The starting design is an antibody Fv whose heavy and light chains sit together against a mostly helical face of the hydrogenase maturation factor HypA from Gammaproteobacteria.

Target sequence: MHELSLLWSVRETLEEQALEHKFSKVVQVTLEIGRLACVETAALRFCFDTVMKDSLAENAELVILEIKGVGICRQCGERSEMESLYIPCTHCGSLHVELVQGIGMKIKDLIVI

Starting design: VH: QVQLQESGPGLVKPSETLSLTCTVSGFSFLFVKGHWVRQAPGKGLEWLGVINVNGDTHYNTPFTSRLTISVDTSKNQFSLKLSSVTAADTAVYYCARERLRAIDHWGQGTLVTVSS VL: EIVLTQSPDFQSVTPKEKVTITCRASQSILFLLHWYQQKPDQSPKLLIKHASMLASGIPSRFSGSGSGTDFTLTINSLEAEDAATYYCQQSYSKRGTFGQGTKLEIK

In silico complex, binder last:
Amino acid sequence: MHELSLLWSVRETLEEQALEHKFSKVVQVTLEIGRLACVETAALRFCFDTVMKDSLAENAELVILEIKGVGICRQCGERSEMESLYIPCTHCGSLHVELVQGIGMKIKDLIVI
Amino acid sequence: QVQLQESGPGLVKPSETLSLTCTVSGFSFLFVKGHWVRQAPGKGLEWLGVINVNGDTHYNTPFTSRLTISVDTSKNQFSLKLSSVTAADTAVYYCARERLRAIDHWGQGTLVTVSS
Amino acid sequence: EIVLTQSPDFQSVTPKEKVTITCRASQSILFLLHWYQQKPDQSPKLLIKHASMLASGIPSRFSGSGSGTDFTLTINSLEAEDAATYYCQQSYSKRGTFGQGTKLEIK
């Protein structure tokens, strides 16, 4: 499952960060999730508590920030907000649109103690 | 390179205490748990118990009166003691590491025979 | 107590065929089920973690699926080296449990 794999990667990152920066408890995790990343937020929230159980982030608050999709057309250079993948440039119709935002997930912020 | 290695006597007399040590290297104890699992000759895997870095333990129900698992982080070791052994306790004993809620590394195992 | 029941107990299999092994839990364990391979005289080795995630270094012919109570390990094109005993294990509770094992032999 896409959401499950993402959350296990998050937990692994939290543990690595804790070793590097010498914290032992995470009370809040803020994730930026791209609109084009195909992530169901309800599924993410459902899995979060289970993935983090028995970890430094057990009972941590999950904050999800949605990041809108943005593409840049290689033919005309115009930026457009994208609601889905593989949409032609809305300005010139070119299929050469490079996605520059909204395609991934990352940890934006942590609150630790 | 994560490594776990069991050590201890291979022969134990009935009614005595089986004592094993798992020596670990290649990882931080902070976010892992140590497991003990055994396998009687020709049989399946039997989970015995688990310990974390803080010494918190959970044991398989049939063993709660006889089993003690302990950890010594200064020596990179966790240990098993099983009291009042009988021939039914003859098995290969494995130590194993849990990380991210999955057992991902196992020791090579050590055979312990309970015999007069 | 969570009981894991594997099926079949034993299977004799022709190379290159698809093999399916199932594990059924006595209650929901969500996705917290793992698959291990044990060859004769060797330690168990992690194949699949968290129902469907392939462990490092494991060939892509192995895959896992399922959630809740019903889980499946699949070997898409069996190779001779896959002759082994396979175990499922749950980490939903703090008291881990193994299935009884499934032995695969090559015809």

Residues are numbered sequentially along each chain, without an antibody numbering scheme. Target W8 lies on a helix, surrounded by heavy L100 and R101 and light F31, H50 and M53. Farther along that helix, heavy R99 forms a salt bridge with target E12, and heavy S28, L30 and F31 gather around target L19. Light L30, F31 and L32 meet target T50 on another helix, while heavy K33 and light K94 pair with target D54 in a loop.

All structures and outcomes here come from computational prediction, and none is measured in a laboratory.

Problem 1. Heavy L30, in CDR-H1, rests against target L19. What happens when heavy L30T puts a smaller, more polar side chain there?

Solution. The variant is a better predicted binder, and the substitution is carried forward. Threonine keeps the contact with target L19, although elsewhere heavy R101 loses its hydrogen bond to the backbone of target T50. A compact side chain that branches near the backbone may fit this spot more easily than leucine.

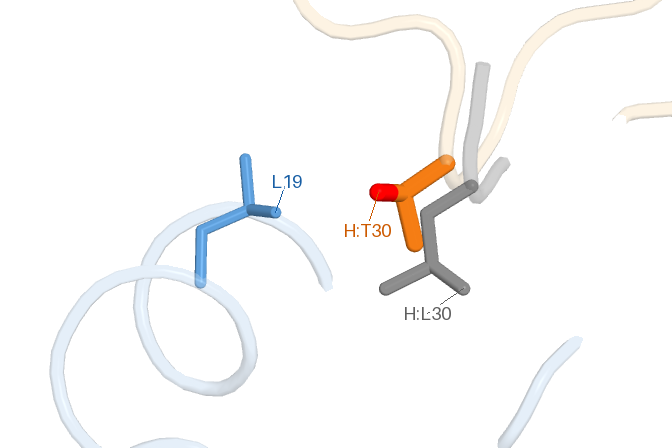
Heavy L30T beside target L19, with the old side chain gray, the new one orange and the target blue. Dashes in these pictures mark polar contacts in a single prediction; the text goes by what most predictions agree on, which may be fewer bonds.

Problem 2. Heavy L100, in CDR-H3, lies against target W8, R11 and E12. How does heavy L100R fare?

Solution. It is far inferior by the score, so leucine stays. The variant cannot be placed reliably on the target, which leaves its contacts unknown. Leucine probably suits the tryptophan ring and the nonpolar stems of the two charged residues, whereas arginine would have to bury a positive charge near target R11.

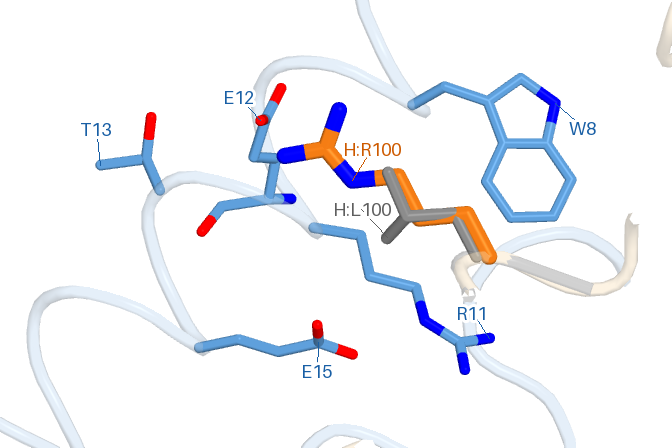
Heavy L100R laid onto the earlier design's pose, with target W8, R11, E12, T13 and E15.

Problem 3. Light L30, in CDR-L1, contacts target T50. What does light L30T do?

Solution. This variant is expected to be a stronger binder and becomes the best design so far. The threonine only grazes target T50, while heavy R101 gains a hydrogen bond to the backbone of target K53. Since direct contact shrinks, the benefit may come from giving the neighboring loops room to settle.

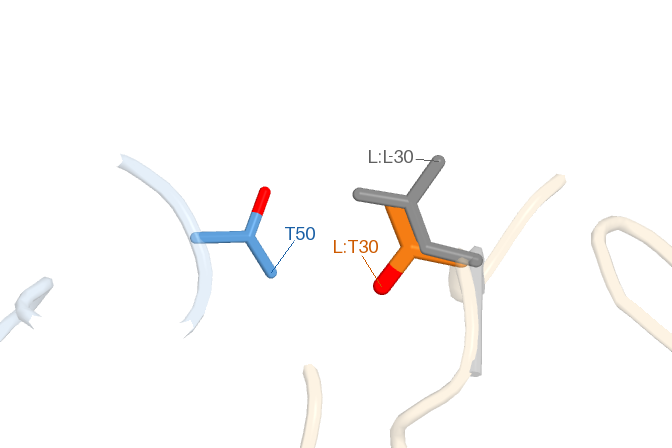
Light L30T next to target T50.

Problem 4. In the best design so far, light L32 of CDR-L1 leans on target W8. What follows from shortening it with light L32V?

Solution. The result is a poorer predicted binder and is set aside. Valine makes only glancing contact with target T50. Heavy R101 moves its hydrogen bond from the backbone of target K53 to that of target T50, and its charge now lies near that lysine's. Repulsion between the two positive groups may matter more than the lost tryptophan contact.

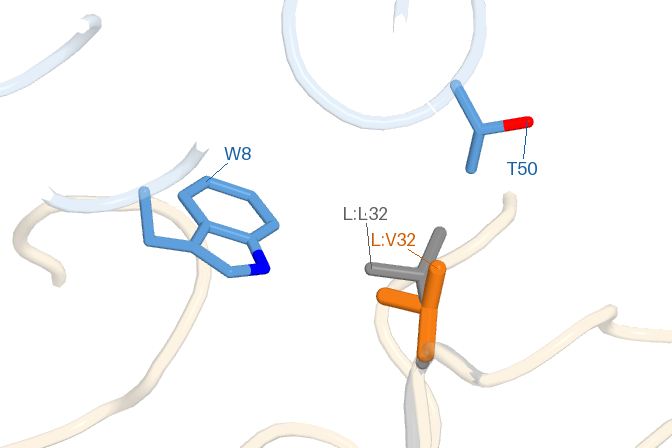
Light L32V with target W8 and T50.

Problem 5. Heavy R101, in CDR-H3, touches target W8 and hydrogen bonds to the backbone of target K53. How does the design respond when heavy R101A trims it to a methyl group?

Solution. The variant is superior by the score and becomes the best design so far. Alanine still touches target W8. Light T30 now settles against target T50, and light Y92 both contacts target K53 and hydrogen bonds to it through its own backbone. Removing a long, positive side chain plausibly lets the light chain approach that lysine, outweighing the hydrogen bond given up.

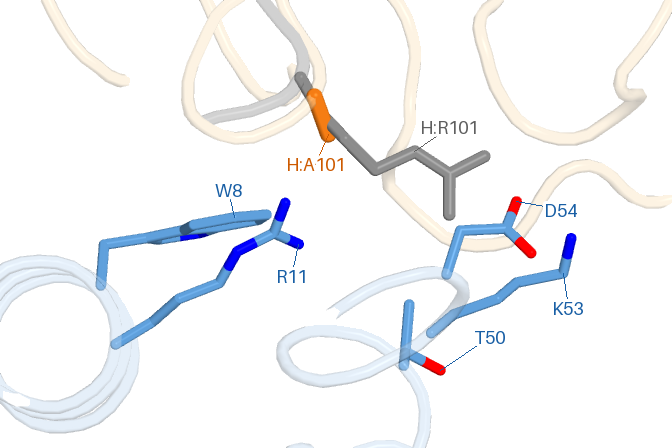
Heavy R101A among target W8, R11, T50, K53 and D54.

Problem 6. Light S52, in CDR-L2, just brushes target M1 at the amino terminus. What is the effect of light S52L?

Solution. Predicted binding is about the same, and serine is retained. Leucine does reach both target M1 and L4. Nonpolar contact near a chain end, which may be mobile and exposed, seems to add little.

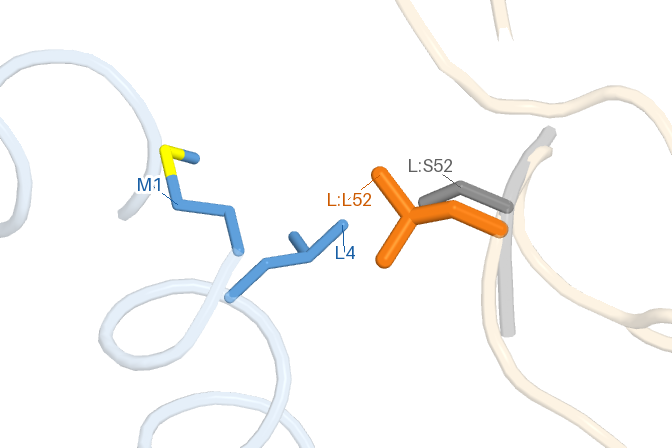
Light S52L near target M1 and L4.

Problem 7. Light L32 now contacts both target W8 and T50. What comes of light L32I, which keeps the size but moves the branch point?

Solution. The two designs are about level by the score, so leucine remains. Isoleucine meets the same two target residues, suggesting that the exact shape of this side chain matters little.

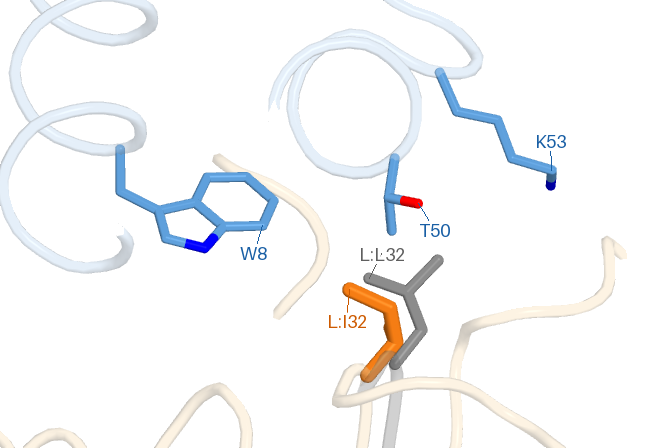
Light L32I with target W8, T50 and K53.

Problem 8. Light L32S replaces the same leucine, lying against target W8 and T50, with a small polar residue. How does it compare?

Solution. It is expected to bind about equally well and is not adopted. Serine has no consistent contact with the target. Light T30 also leaves target T50, and light F31 loses target W8 and C47. These losses do not explain the unchanged outcome. Bulk at light position 32 appears dispensable here, so the setback in round 4 may have depended on heavy R101, which was still present then.

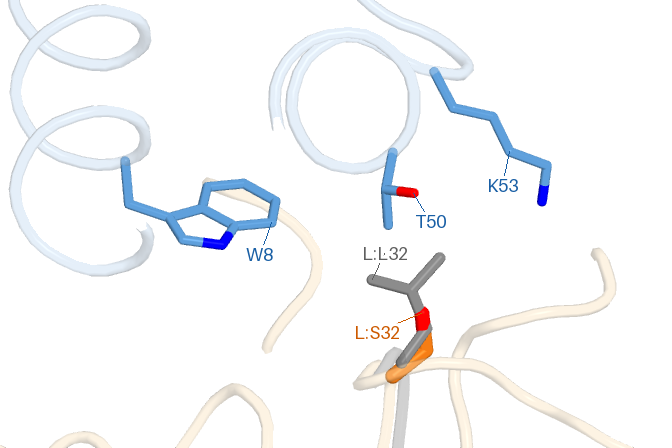
Light L32S with target W8, T50 and K53.

Problem 9. Heavy T30 sits against target L19. What happens when heavy T30V exchanges its hydroxyl for a methyl group?

Solution. The variant is a comparable predicted binder, and threonine stays. Valine preserves the contact with target L19. Together with round 1, this suggests that the compact, branched shape counts for more than the hydroxyl.

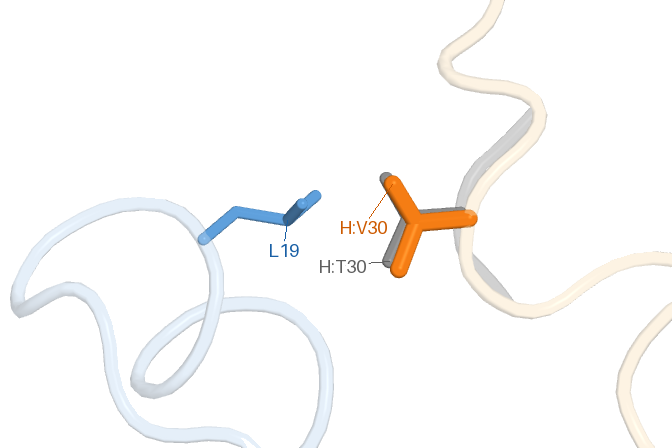
Heavy T30V beside target L19.

Problem 10. Heavy F31, in CDR-H1, spans target E15, A18 and L19 on the helix and target L56 in a loop. What does heavy F31V do?

Solution. A weaker binder is expected, so phenylalanine is kept. Valine holds on to target E15 alone, and light M53 loses a contact with target L4. Although valine is also nonpolar, it is probably too short to cover the patch formed by the target's alanine and two leucines.

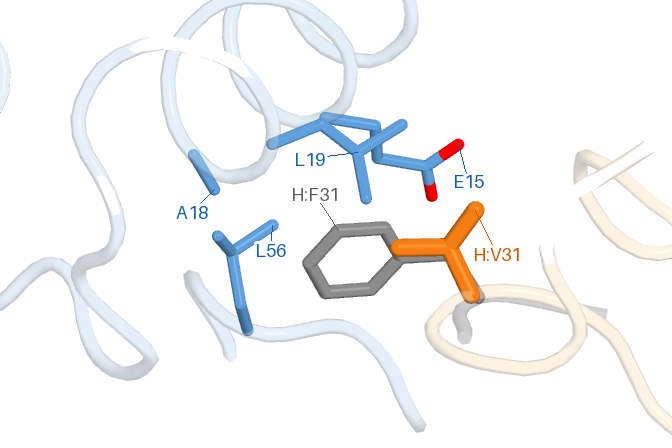
Heavy F31V with target E15, A18, L19 and L56.

Problem 11. Light Y92, in CDR-L3, lies against target K53 and hydrogen bonds to it. What is the result of removing the ring's hydroxyl with light Y92F?

Solution. Predicted binding hardly changes, and tyrosine remains. Phenylalanine keeps both interactions. The likely reason is that the hydrogen bond uses the binder's backbone, and either ring offers a flat surface for the lysine's carbon chain.

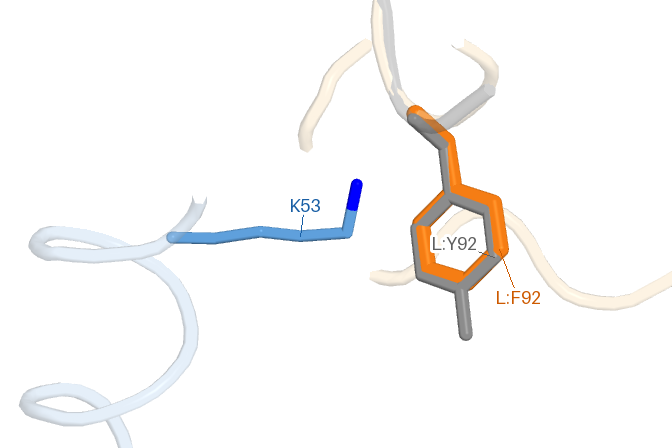
Light Y92F next to target K53.

Problem 12. Light S52 makes only faint contact with target M1. How does an aromatic ring fare there, in light S52F?

Solution. The variant roughly ties with the best design so far by the score and is not carried forward. The ring lies against target M1 and L4, while light M53 loses its hold on target L4. As in round 6, covering more of the amino terminus appears to bring no net benefit.

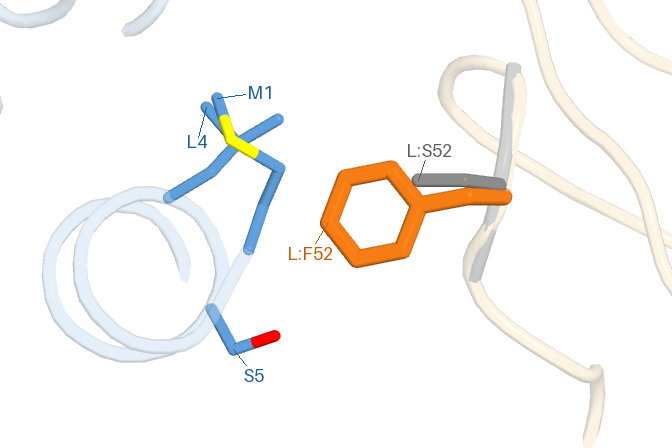
Light S52F near target M1, L4 and S5.

Problem 13. Light H50, in CDR-L2, sets its side chain against target W8. What follows from light H50R?

Solution. This is a much poorer predicted binder, and histidine stays. Arginine still touches target W8, but light M53 loses target L4 and W8, and light Y92 no longer rests against target K53. A long, charged side chain may fit badly in a space suited to a small polar ring, disturbing other contacts as well.

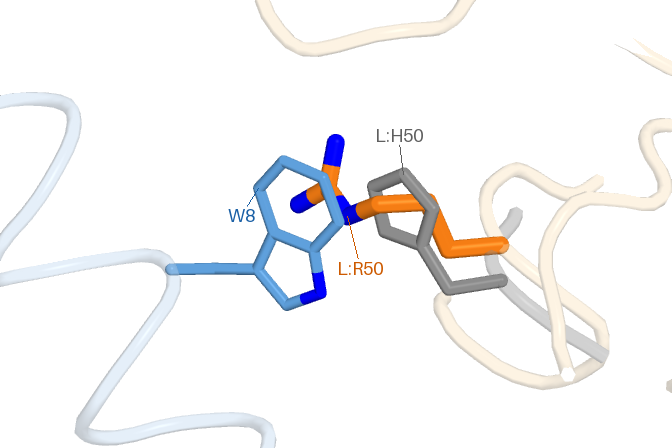
Light H50R beside target W8.

Problem 14. Light F31, in CDR-L1, reaches target L4 and W8 on one helix and target C47, T50 and V51 on the other. How does light F31R perform?

Solution. By the score it is inferior, so phenylalanine remains. Arginine retains only the contact with target L4. Light L32 also loses target T50, and light M53 loses target L4. The largely nonpolar surface between the helices probably favors a broad hydrophobic ring over a charged group that prefers water.

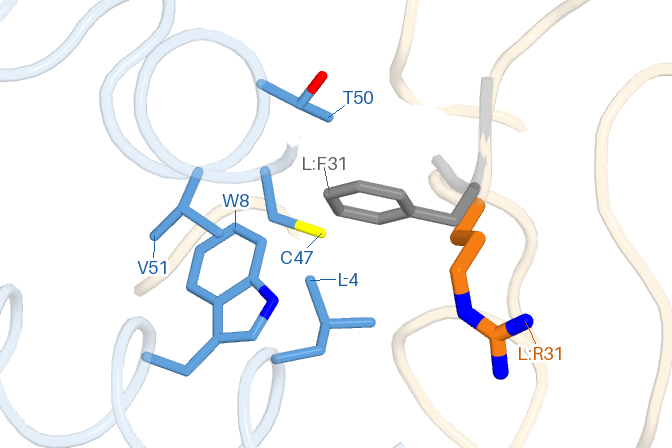
Light F31R among target L4, W8, C47, T50 and V51.

Problem 15. Heavy L100 still lies against target W8, R11 and E12. What happens with the shorter, uncharged side chain of heavy L100T?

Solution. The variant is expected to be a weaker binder and is dropped. Threonine touches the same residues, but neighboring heavy R99 leaves target E12 to form a salt bridge with target E15, and light T30 loses target T50. Taken with round 2, this suggests that leucine's nonpolar bulk fills the site and helps keep CDR-H3 in position.

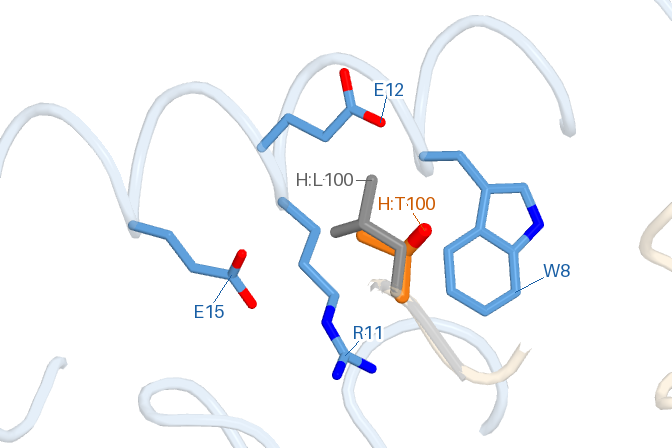
Heavy L100T with target W8, R11, E12 and E15.

Problem 16. Heavy S28, in CDR-H1, touches target L19. What is the effect of the somewhat larger polar side chain in heavy S28N?

Solution. The two are similar predicted binders, and serine is kept. Asparagine contacts target L19 as well. Its amide has no polar partner in a leucine side chain, which may be why the exchange matters so little.

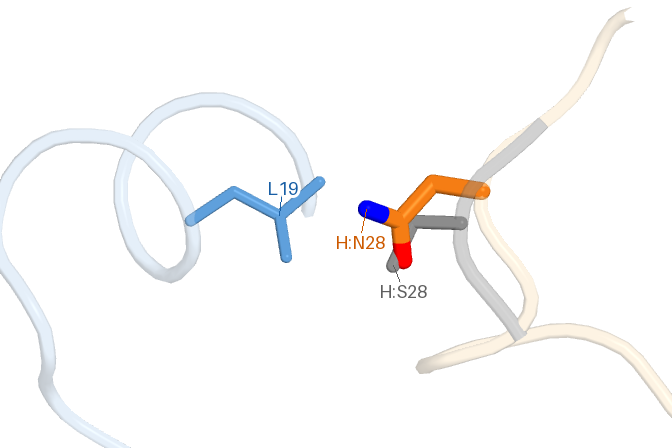
Heavy S28N beside target L19.

Problem 17. Light H50 rests against target W8. How does light H50F, which exchanges one aromatic ring for another, compare?

Solution. It is expected to be a far weaker binder, so histidine is retained. Phenylalanine keeps the contact with target W8, and the only loss elsewhere is that of light T30 with target T50. The contacts do not account for so large a drop. Since arginine also fares badly, histidine's small size or particular polarity may be what this position needs.

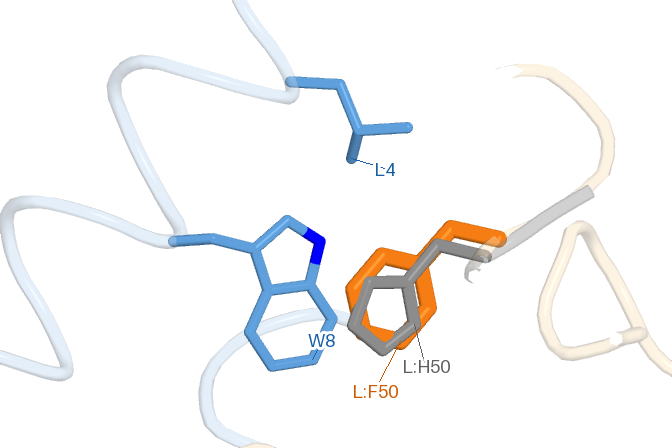
Light H50F with target L4 and W8.

Problem 18. Light S52 skims target M1. What does adding a methyl group through light S52T do?

Solution. The variant is neither superior nor inferior by the score, and serine stays. Threonine makes only marginal contact with target M1 and L4. Like leucine and phenylalanine before it, it points to a tolerant position at the rim of the interface.

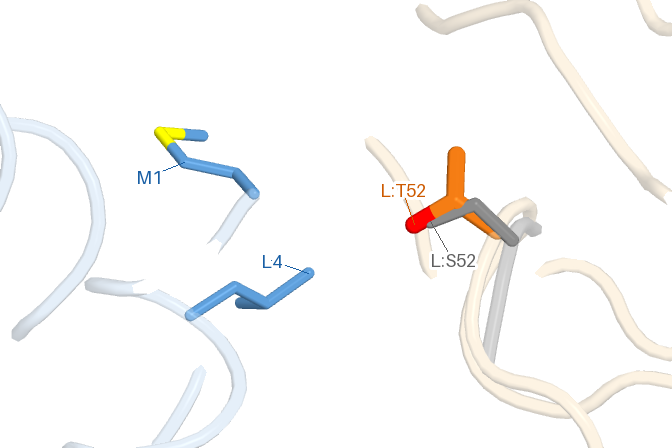
Light S52T near target M1 and L4.

The best design overall carries heavy L30T/R101A and light L30T. It is a far better predicted binder than the starting design, and its interface is modelled with confidence.

Final design: VH: QVQLQESGPGLVKPSETLSLTCTVSGFSFTFVKGHWVRQAPGKGLEWLGVINVNGDTHYNTPFTSRLTISVDTSKNQFSLKLSSVTAADTAVYYCARERLAAIDHWGQGTLVTVSS VL: EIVLTQSPDFQSVTPKEKVTITCRASQSITFLLHWYQQKPDQSPKLLIKHASMLASGIPSRFSGSGSGTDFTLTINSLEAEDAATYYCQQSYSKRGTFGQGTKLEIK

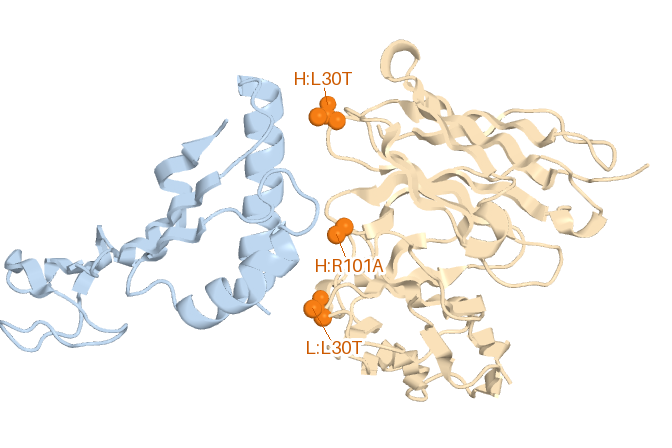
The whole final complex, with the target pale blue, the binder pale orange and the side chains of heavy L30T/R101A and light L30T as orange spheres.

For this face of HypA, the predictions favor closely fitted, mostly nonpolar contact around target W8. Heavy position 100 calls for leucine's hydrophobic bulk, light position 31 for a phenylalanine bridging the two helices, and light position 50 for histidine, which neither arginine nor phenylalanine can replace. At heavy position 31, a large ring is favored to cover target A18, L19 and L56. Polar contacts flank this core in the final model: heavy R99 pairs with target E12, light K94 pairs with target D54, and the backbone of light Y92 hydrogen bonds to target K53, though no round isolates their worth.

Beside these anchors, the predictions favor small side chains: threonine or valine at heavy position 30, threonine at light position 30 and alanine at heavy position 101. Heavy position 28 and light positions 52 and 92 tolerate the substitutions tried, as does light position 32 once heavy A101 is in place. The changes to avoid are placing arginine against target W8, shrinking heavy F31 or L100, and treating light H50 as interchangeable with another aromatic residue.